Scientist: The target is the bacterial O-methyltransferase MSMEG_5073: MQHAWQEVDEYLERCLACQDDNLTQTLALNAERGLPAFDVSPLQGQFLTLMAQISGARRVLEIGTLGGFSTQYLARALPEDGRVVTLEKEPANAAVAQENLQRAGLLDRVSIVVGAAAQTLPTLQSQPPFDLTFIDADKQNSLLYLQWAIKLSRTAA

The starting nanobody, numbered sequentially, is: QVQLVESGGGSVQPGESLRLSCQASGRVSSIPGMAWYRQAPGKQRELVARITSDGEPYYGDSAWGRFTISRDNTRNTVYLQMTSLNVEDTAVYYCNGEFDPNPRGTITYLYWGRGTQVTVSS

A model of the two together, with the target as the first chain:
């Protein structure tokens, strides 16, 4: 049963062209550098791109960068003056994400903030509010991440 | 590696003033943007004030009009002058610094001090 869903996902990914060379190289570098394979699927990544585009997002908060795979889907959905701010606990992961984003030509649209999210989230209070927040981090702190996401998000006027 | 050391905290009465200091040490080839945050028991850590390397201040809502942030680049020290203190200002005050070690990157590393307690009570 799970094999059948994996085969369907792989087929849809090929048909929809959800992944390009930069994204493929991102997964390869992440694996080479020993990052865990917790990245979203290319279909899930394309969904993030679509949600950012439909909402007209200009500022996106990501909690949990890892090697920057989902970050690329978010960043390329933004207008030229858009910004993804992504929070990553591990400096080694952030360094890998920077390499991947630089190769993809997206580094000018992304700010990576290194540190535990409990410590990095408060530093975002002085920035313009976020239009979209993607939480892809540990379950143990999900309530904290949600509370901050609400506080840092643009409120409907 | 950068270390931040706060000093100047203590107990004061409402209406009094207090000056906090934060000295950055270690490998500080360029002085980053520095800030003061505070955290009262049971509350989230909040921005008090931020100052750029060029000396441009920014104040959080709780500090506006009462607190002044300044920096001495020759000593790598940032100050927070607090006046007209009230009980709601009781908190641990943390110094924060942002550092980007890679001039071609957009990674920001955050450095935090251990905090200094400010207590305002009558």
């Amino acid at each position: 049963m799970q094999h059948a869903w994996q085969e369907v996902d792989e087929y849809l990914e090929r048909c929809l062209a959800c992944q390009d060379d930069n994204l493929t190289q991102t997964l390869a570098l992440n694996a080479e550098r020993g990052l865990p394979a917790f990245d979203v699927s290319p279909l899930q990544g394309q969904f993030l791109t679509l949600m950012a585009q439909i909402s007209g997002a200009r500022r996106v908060l990501e909690i949990g960068t890892l090697g920057g795979f989902s970050t690329q889907y978010l960043a390329r959905a933004l207008p030229e003056d858009g910004r993804v701010v992504t929070l990553e606990k591990e400096p080694a992961n952030a360094a890998v994400a920077q390499e991947n984003l630089q190769r993809a030509g997206l580094l000018d649209r992304v700010s990576i903030v290194v540190g535990a999210a409990a410590q990095t989230l408060p530093t975002l209070q002085s920035q313009p509010p976020f239009d979209l927040t993607f939480i892809d981090a540990d379950k143990q702190n999900s309530l904290l991440y949600l509370q901050w996401a609400i506080k840092l998000s643009r409120t409907a006027a | 590696q950068v270390q931040l050391v706060e000093s100047g905290g203590g107990s004061v009465q409402p209406g009094e003033s207090l000056r906090l200091s934060c000295q950055a040490s270690g490998r500080v080839s360029s002085i980053p943007g520095m800030a003061w945050y505070r955290q009262a028991p049971g509350k989230q850590r909040e921005l008090v004030a931020r100052i750029t390397s060029d000396g441009e201040p920014y104040y959080g809502d709780s500090a506006w009009g009462r607190f002044t942030i300044s920096r001495d680049n020759t000593r790598n020290t940032v100050y927070l002058q607090m006046t007209s203190l009230n009980v709601e200002d009781t908190a641990v005050y943390y110094c924060n610094g942002e550092f980007d070690p890679n001039p071609r990157g957009t990674i920001t590393y955050l450095y935090w001090g251990r905090g200094t307690q400010v207590t305002v009570s009558s």

Colleague: All structures and binding effects here are computed predictions, not measurements.

Scientist: What does F99->V/T106->N/T108->I do in the binder's CDR3? F99 has no steady contact. T106 touches target L107 and hydrogen-bonds to the V110 and I112 backbones, while T108 pairs backbone to backbone with target I112 and V114.

Colleague: Predicted affinity increases, making this the template. N106 adds a hydrogen bond to the target's L107 backbone, I108 keeps the pairing and reaches target V113, and V99 stays clear. Either new contact could help.

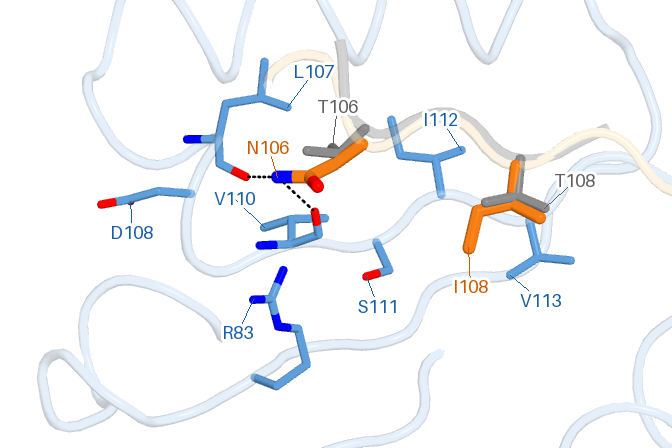
T106->N/T108->I near target L107, V110 and V113, with old side chains gray, new ones orange and target residues blue. In every panel, a dashed line is a polar contact in that particular model; only those that persist from model to model count as bonds in the text.

Scientist: And G105->S/L110->I? The G105 backbone hydrogen-bonds to target Q98, and L110 sits against target V113, T120 and T123.

Colleague: The modelled interface improves, so both swaps stay. S105 rests against Q98, and I110 keeps leucine's partners. Binder R50 and W112 gain hydrogen bonds to target S126 and the Q119 backbone, respectively, perhaps through slightly different seating.

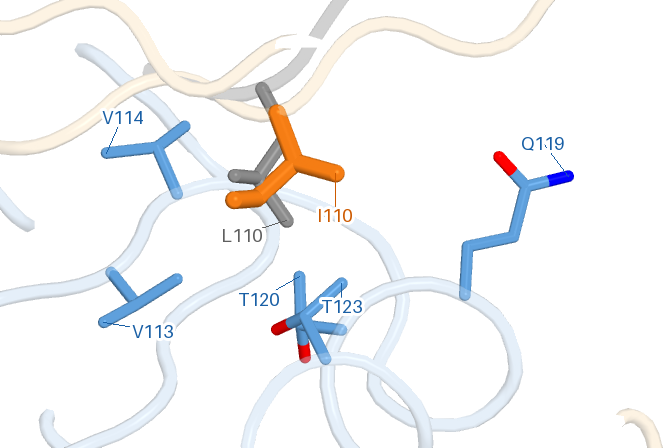
L110->I beside target V113, T120 and T123.

Scientist: What about S105->G/I108->T/I110->V? These residues meet target Q98, the I112–V114 strand and the V113/T120/T123 patch, respectively.

Colleague: It ranks about the same, and the template stands. G105 restores the backbone bond to Q98, and T108 keeps the pairing. V110 loses V113 but pairs with the V114 backbone, so gains and losses may balance.

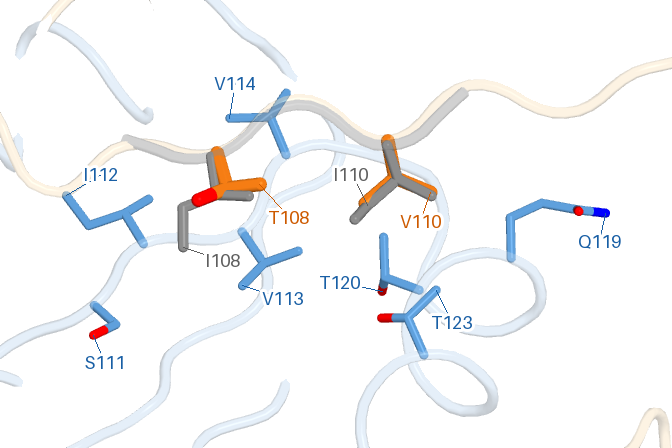
I110->V/I108->T near target V113, V114 and T123.

Scientist: Consider S105->R/I108->V/Y109->P. S105 touches target Q98, I108 pairs with the strand, and Y109 leans on target V114.

Colleague: Predicted affinity decreases sharply, and no reliable binding arrangement emerges. Proline lacks a backbone NH and could distort the paired segment, though arginine's bulk may also matter.

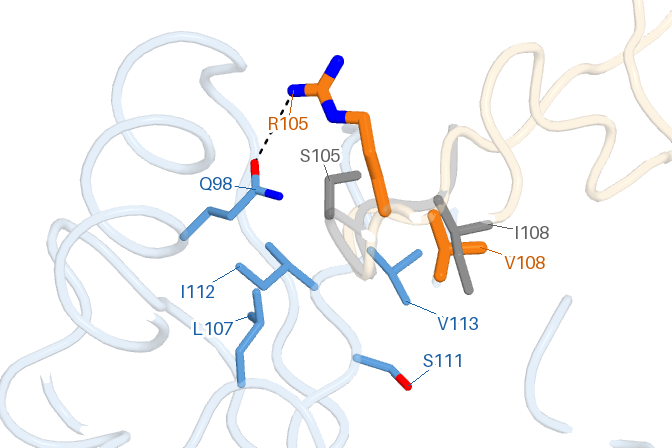
I108->V/S105->R near target Q98, I112 and V113.

Scientist: How does G33->A fare? That CDR1 glycine has no lasting target contact.

Colleague: It ranks better and becomes the template. A33 makes no steady contact either, and binder R50 loses its bond to target S126. The contacts don't explain the gain, though alanine might stiffen the nanobody locally.

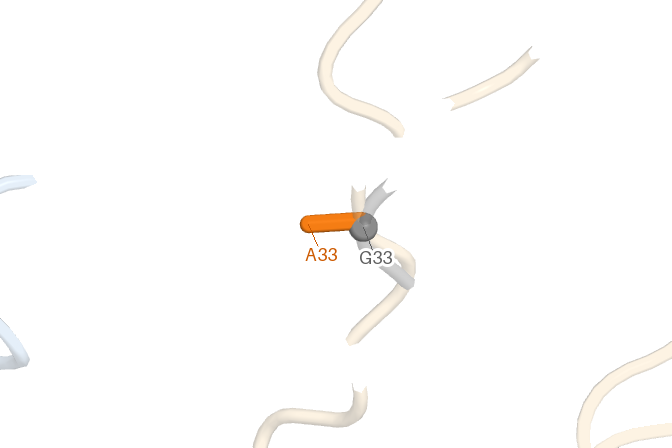
G33->A, with no target residue close enough to draw.

Scientist: Take N106->F/I108->Y/Y109->F. N106 bonds to the target's L107, V110 and I112 backbones, I108 pairs with the strand, and Y109 touches target V114.

Colleague: The modelled interface deteriorates badly. Strand pairing survives, with F106 against target L107 and D108, Y108 against S111, and F109 against P91 and V114. But the bonds to L107 and V110 vanish, and extra ring contacts apparently don't compensate.

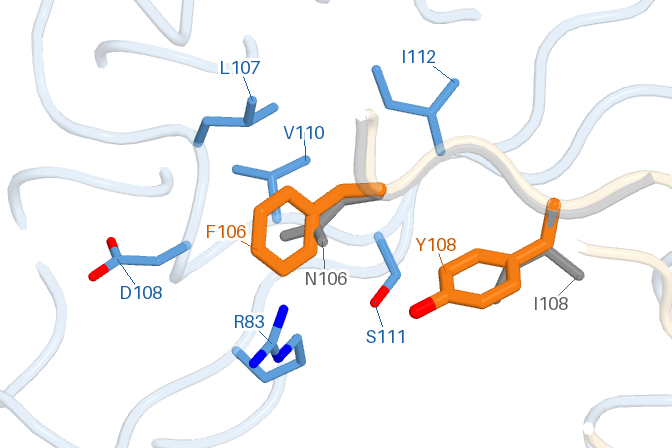
N106->F/I108->Y near target L107, D108 and S111.

Scientist: What happens with R50->S/N106->R/Y109->G? R50, in CDR2, only grazes target S126, N106 bonds to the target backbone, and Y109 covers target V114.

Colleague: This ranks far worse, without a dependable placement on the target. Glycine removes the ring and loosens the backbone, while arginine may be too long for asparagine's site. Neither can be blamed alone.

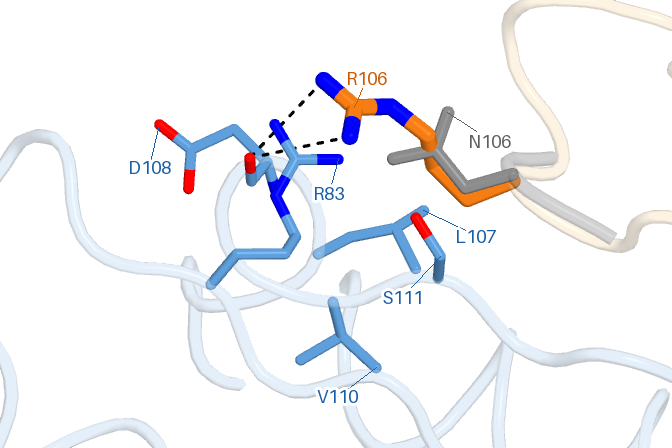
N106->R near target L107, D108 and V110.

Scientist: And N106->Y by itself, replacing the residue that bonds to the target's L107 and V110 backbones?

Colleague: Predicted affinity decreases. Y106 touches target L107 and D108 and still pairs with I112, but the L107 and V110 bonds go, as does binder S105's contact with target Q98. A large ring probably fits poorly here.

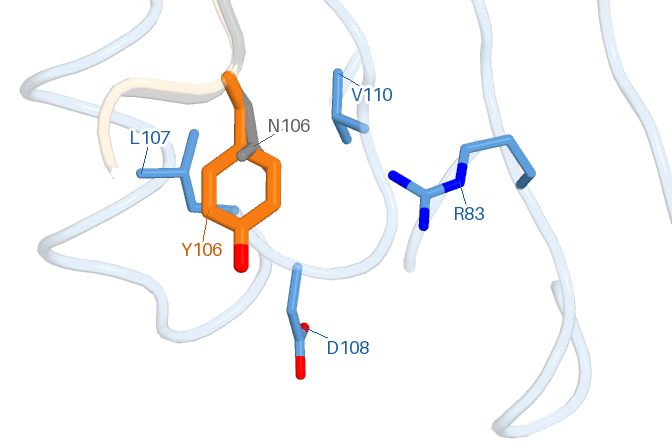
N106->Y beside target L107, D108 and V110.

Scientist: How about Y58->F/N96->S/I107->V? Y58, in CDR2, touches target S126, N96 brushes target T123, and I107 nestles among target A94, Q98 and I112.

Colleague: Predicted affinity is essentially unchanged, so the template stays. F58 keeps S126, S96 has no steady contact, and V107 loses only A94. The hydroxyl and those lost contacts look dispensable.

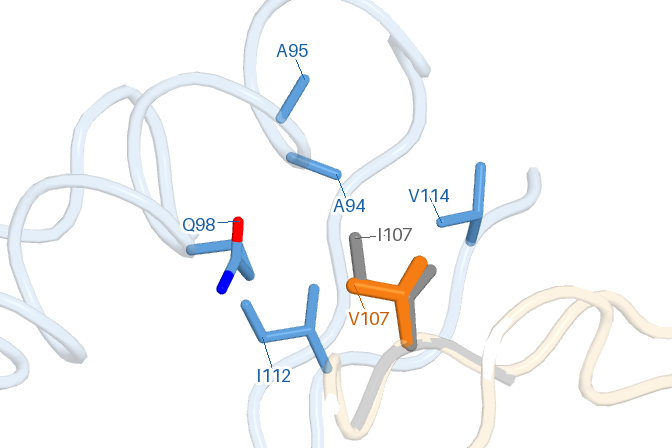
I107->V near target A94, Q98 and I112.

Scientist: What of P32->I/D100->N/I108->F? P32 in CDR1 and D100 in CDR3 lack steady contacts, while I108 pairs with target I112 and V114.

Colleague: The modelled interface improves, and this is the new template. F108 keeps the pairing and lies across target S111 and V113, plausibly burying more of the strand. I32 and N100 stay off the target but could contribute indirectly.

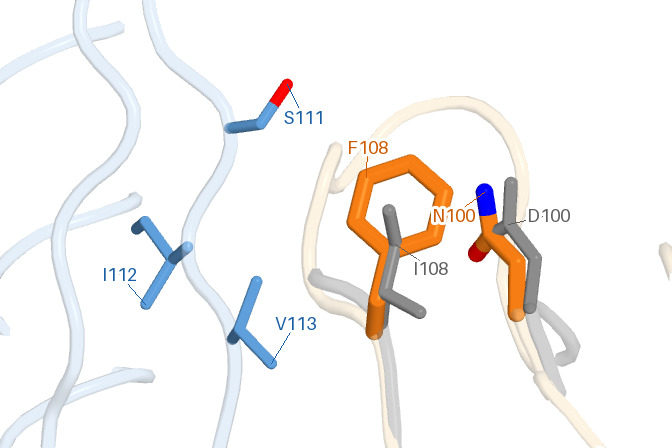
I108->F/D100->N, with target S111, I112 and V113.

Scientist: Then I107->S/Y109->L/I110->V? I107 meets target A94, Q98 and I112, Y109 meets V114, and I110 meets V113, T120 and T123.

Colleague: It ranks much worse, and its binding position becomes uncertain. Valine at 110 was tolerated in another combination, so the likelier causes are polar serine in a largely nonpolar spot or the missing ring at 109.

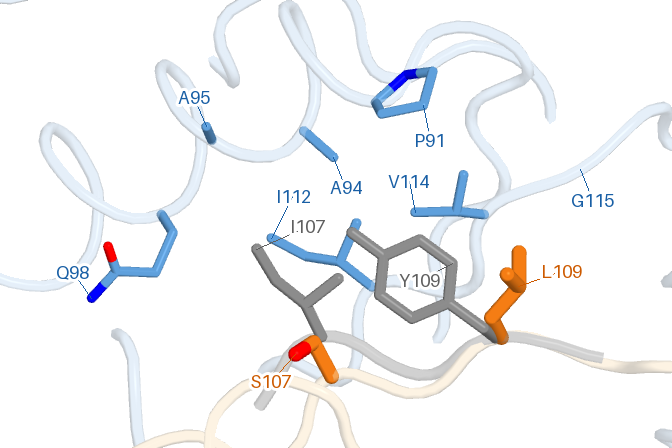
I107->S/Y109->L laid onto the earlier design's pose, near target A94, I112 and V114.

Scientist: What does I110->D do alone, where isoleucine contacts target V113, T120 and T123?

Colleague: The modelled interface deteriorates. D110 touches and hydrogen-bonds to T123 but loses V113 and T120. New contacts from binder R45 to target P122 and binder N106 to target Q98 don't rescue it. Partly burying a charge where leucine, isoleucine and valine fit is probably costly.

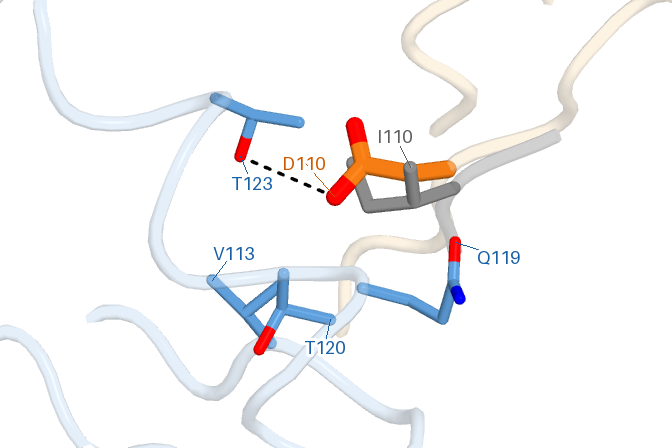
I110->D near target V113, T120 and T123.

Scientist: And N106->D/F108->A/Y109->G? N106 bonds to the target backbone, F108 covers target S111 and V113, and Y109 touches V114.

Colleague: Predicted affinity decreases steeply, with no trustworthy docking. Both rings disappear, and aspartate's side chain cannot donate hydrogen bonds to backbone carbonyls as asparagine's can. Any of these could contribute.

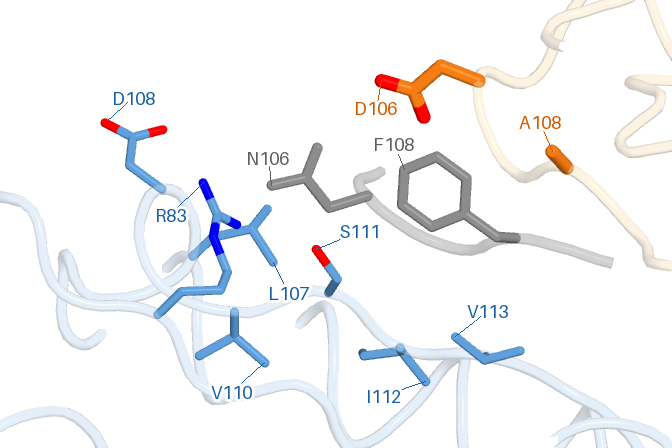
N106->D/F108->A laid onto the earlier design's pose, near target L107, V110 and V113.

Scientist: What about V99->E/N100->T/N106->I? V99 and N100 have no regular partners, while N106 bonds to the target's L107, V110 and I112 backbones.

Colleague: The ranking holds about level, so the template is unchanged. E99 and T100 remain out of contact. I106 loses the L107 and V110 bonds but fits against target Q98, L107, V110 and I112, keeping the I112 pairing. Its backbone and binder S105 both bond to Q98. Snug packing can apparently replace asparagine's hydrogen bonds.

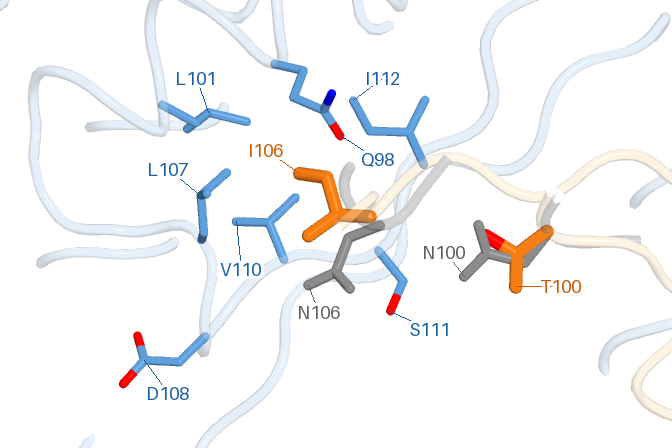
N106->I/N100->T, with target Q98, L107, V110 and I112.

Scientist: And I107->L, at the residue lying against target A94, Q98 and I112?

Colleague: Predicted affinity hardly moves, and isoleucine stays. Leucine reaches the same partners, suggesting that nonpolar bulk matters more here than exact branching.

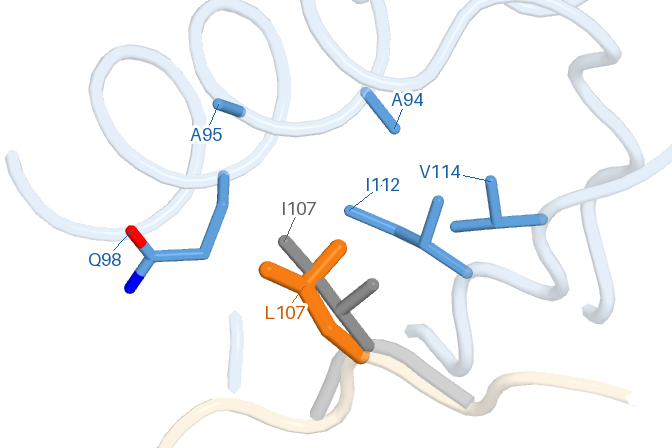
I107->L beside target A94, Q98 and I112.

Scientist: Which design is best overall?

Colleague: The template carrying P32->I/G33->A/F99->V/D100->N/G105->S/T106->N/T108->F/L110->I, which ranks far better than the start and has a confidently modelled interface: QVQLVESGGGSVQPGESLRLSCQASGRVSSIIAMAWYRQAPGKQRELVARITSDGEPYYGDSAWGRFTISRDNTRNTVYLQMTSLNVEDTAVYYCNGEVNPNPRSNIFYIYWGRGTQVTVSS

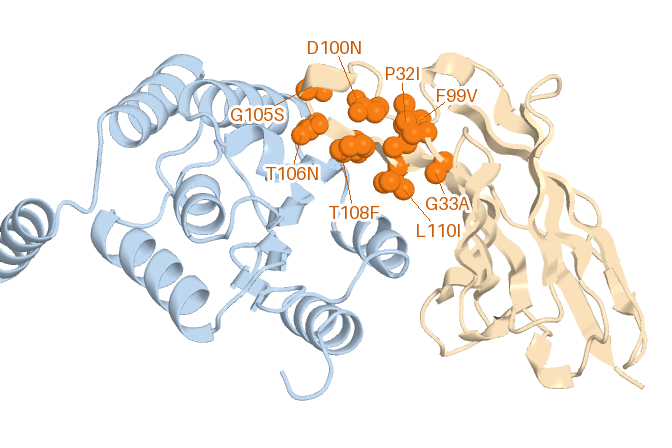
The whole final complex, with the target pale blue, the binder pale orange and side chains that differ from the start as orange spheres.

Scientist: So what does this target want from a binder?

Colleague: The predictions favor a CDR3 that extends the target's sheet, with binder positions 106 and 108 pairing along the I112–V114 backbone. They favor glycine or serine at 105, asparagine or isoleucine at 106, and aliphatic side chains at 107 and 110. The best design has phenylalanine at 108, over target S111 and V113, and tyrosine at 109, over V114.

Binder framework residues Y37, Q44, R45, L47 and W112, with CDR2's Y58, complete the interface against target Q119, P122, T123, Q125, S126 and W148, though the framework contacts go untested. Away from the target, alanine is favored over glycine at binder position 33.

The predictions argue against a large ring at 106 and aspartate at 110. Replacing Y109 also looks risky: every variant doing so ranks far worse, although each carries other swaps too.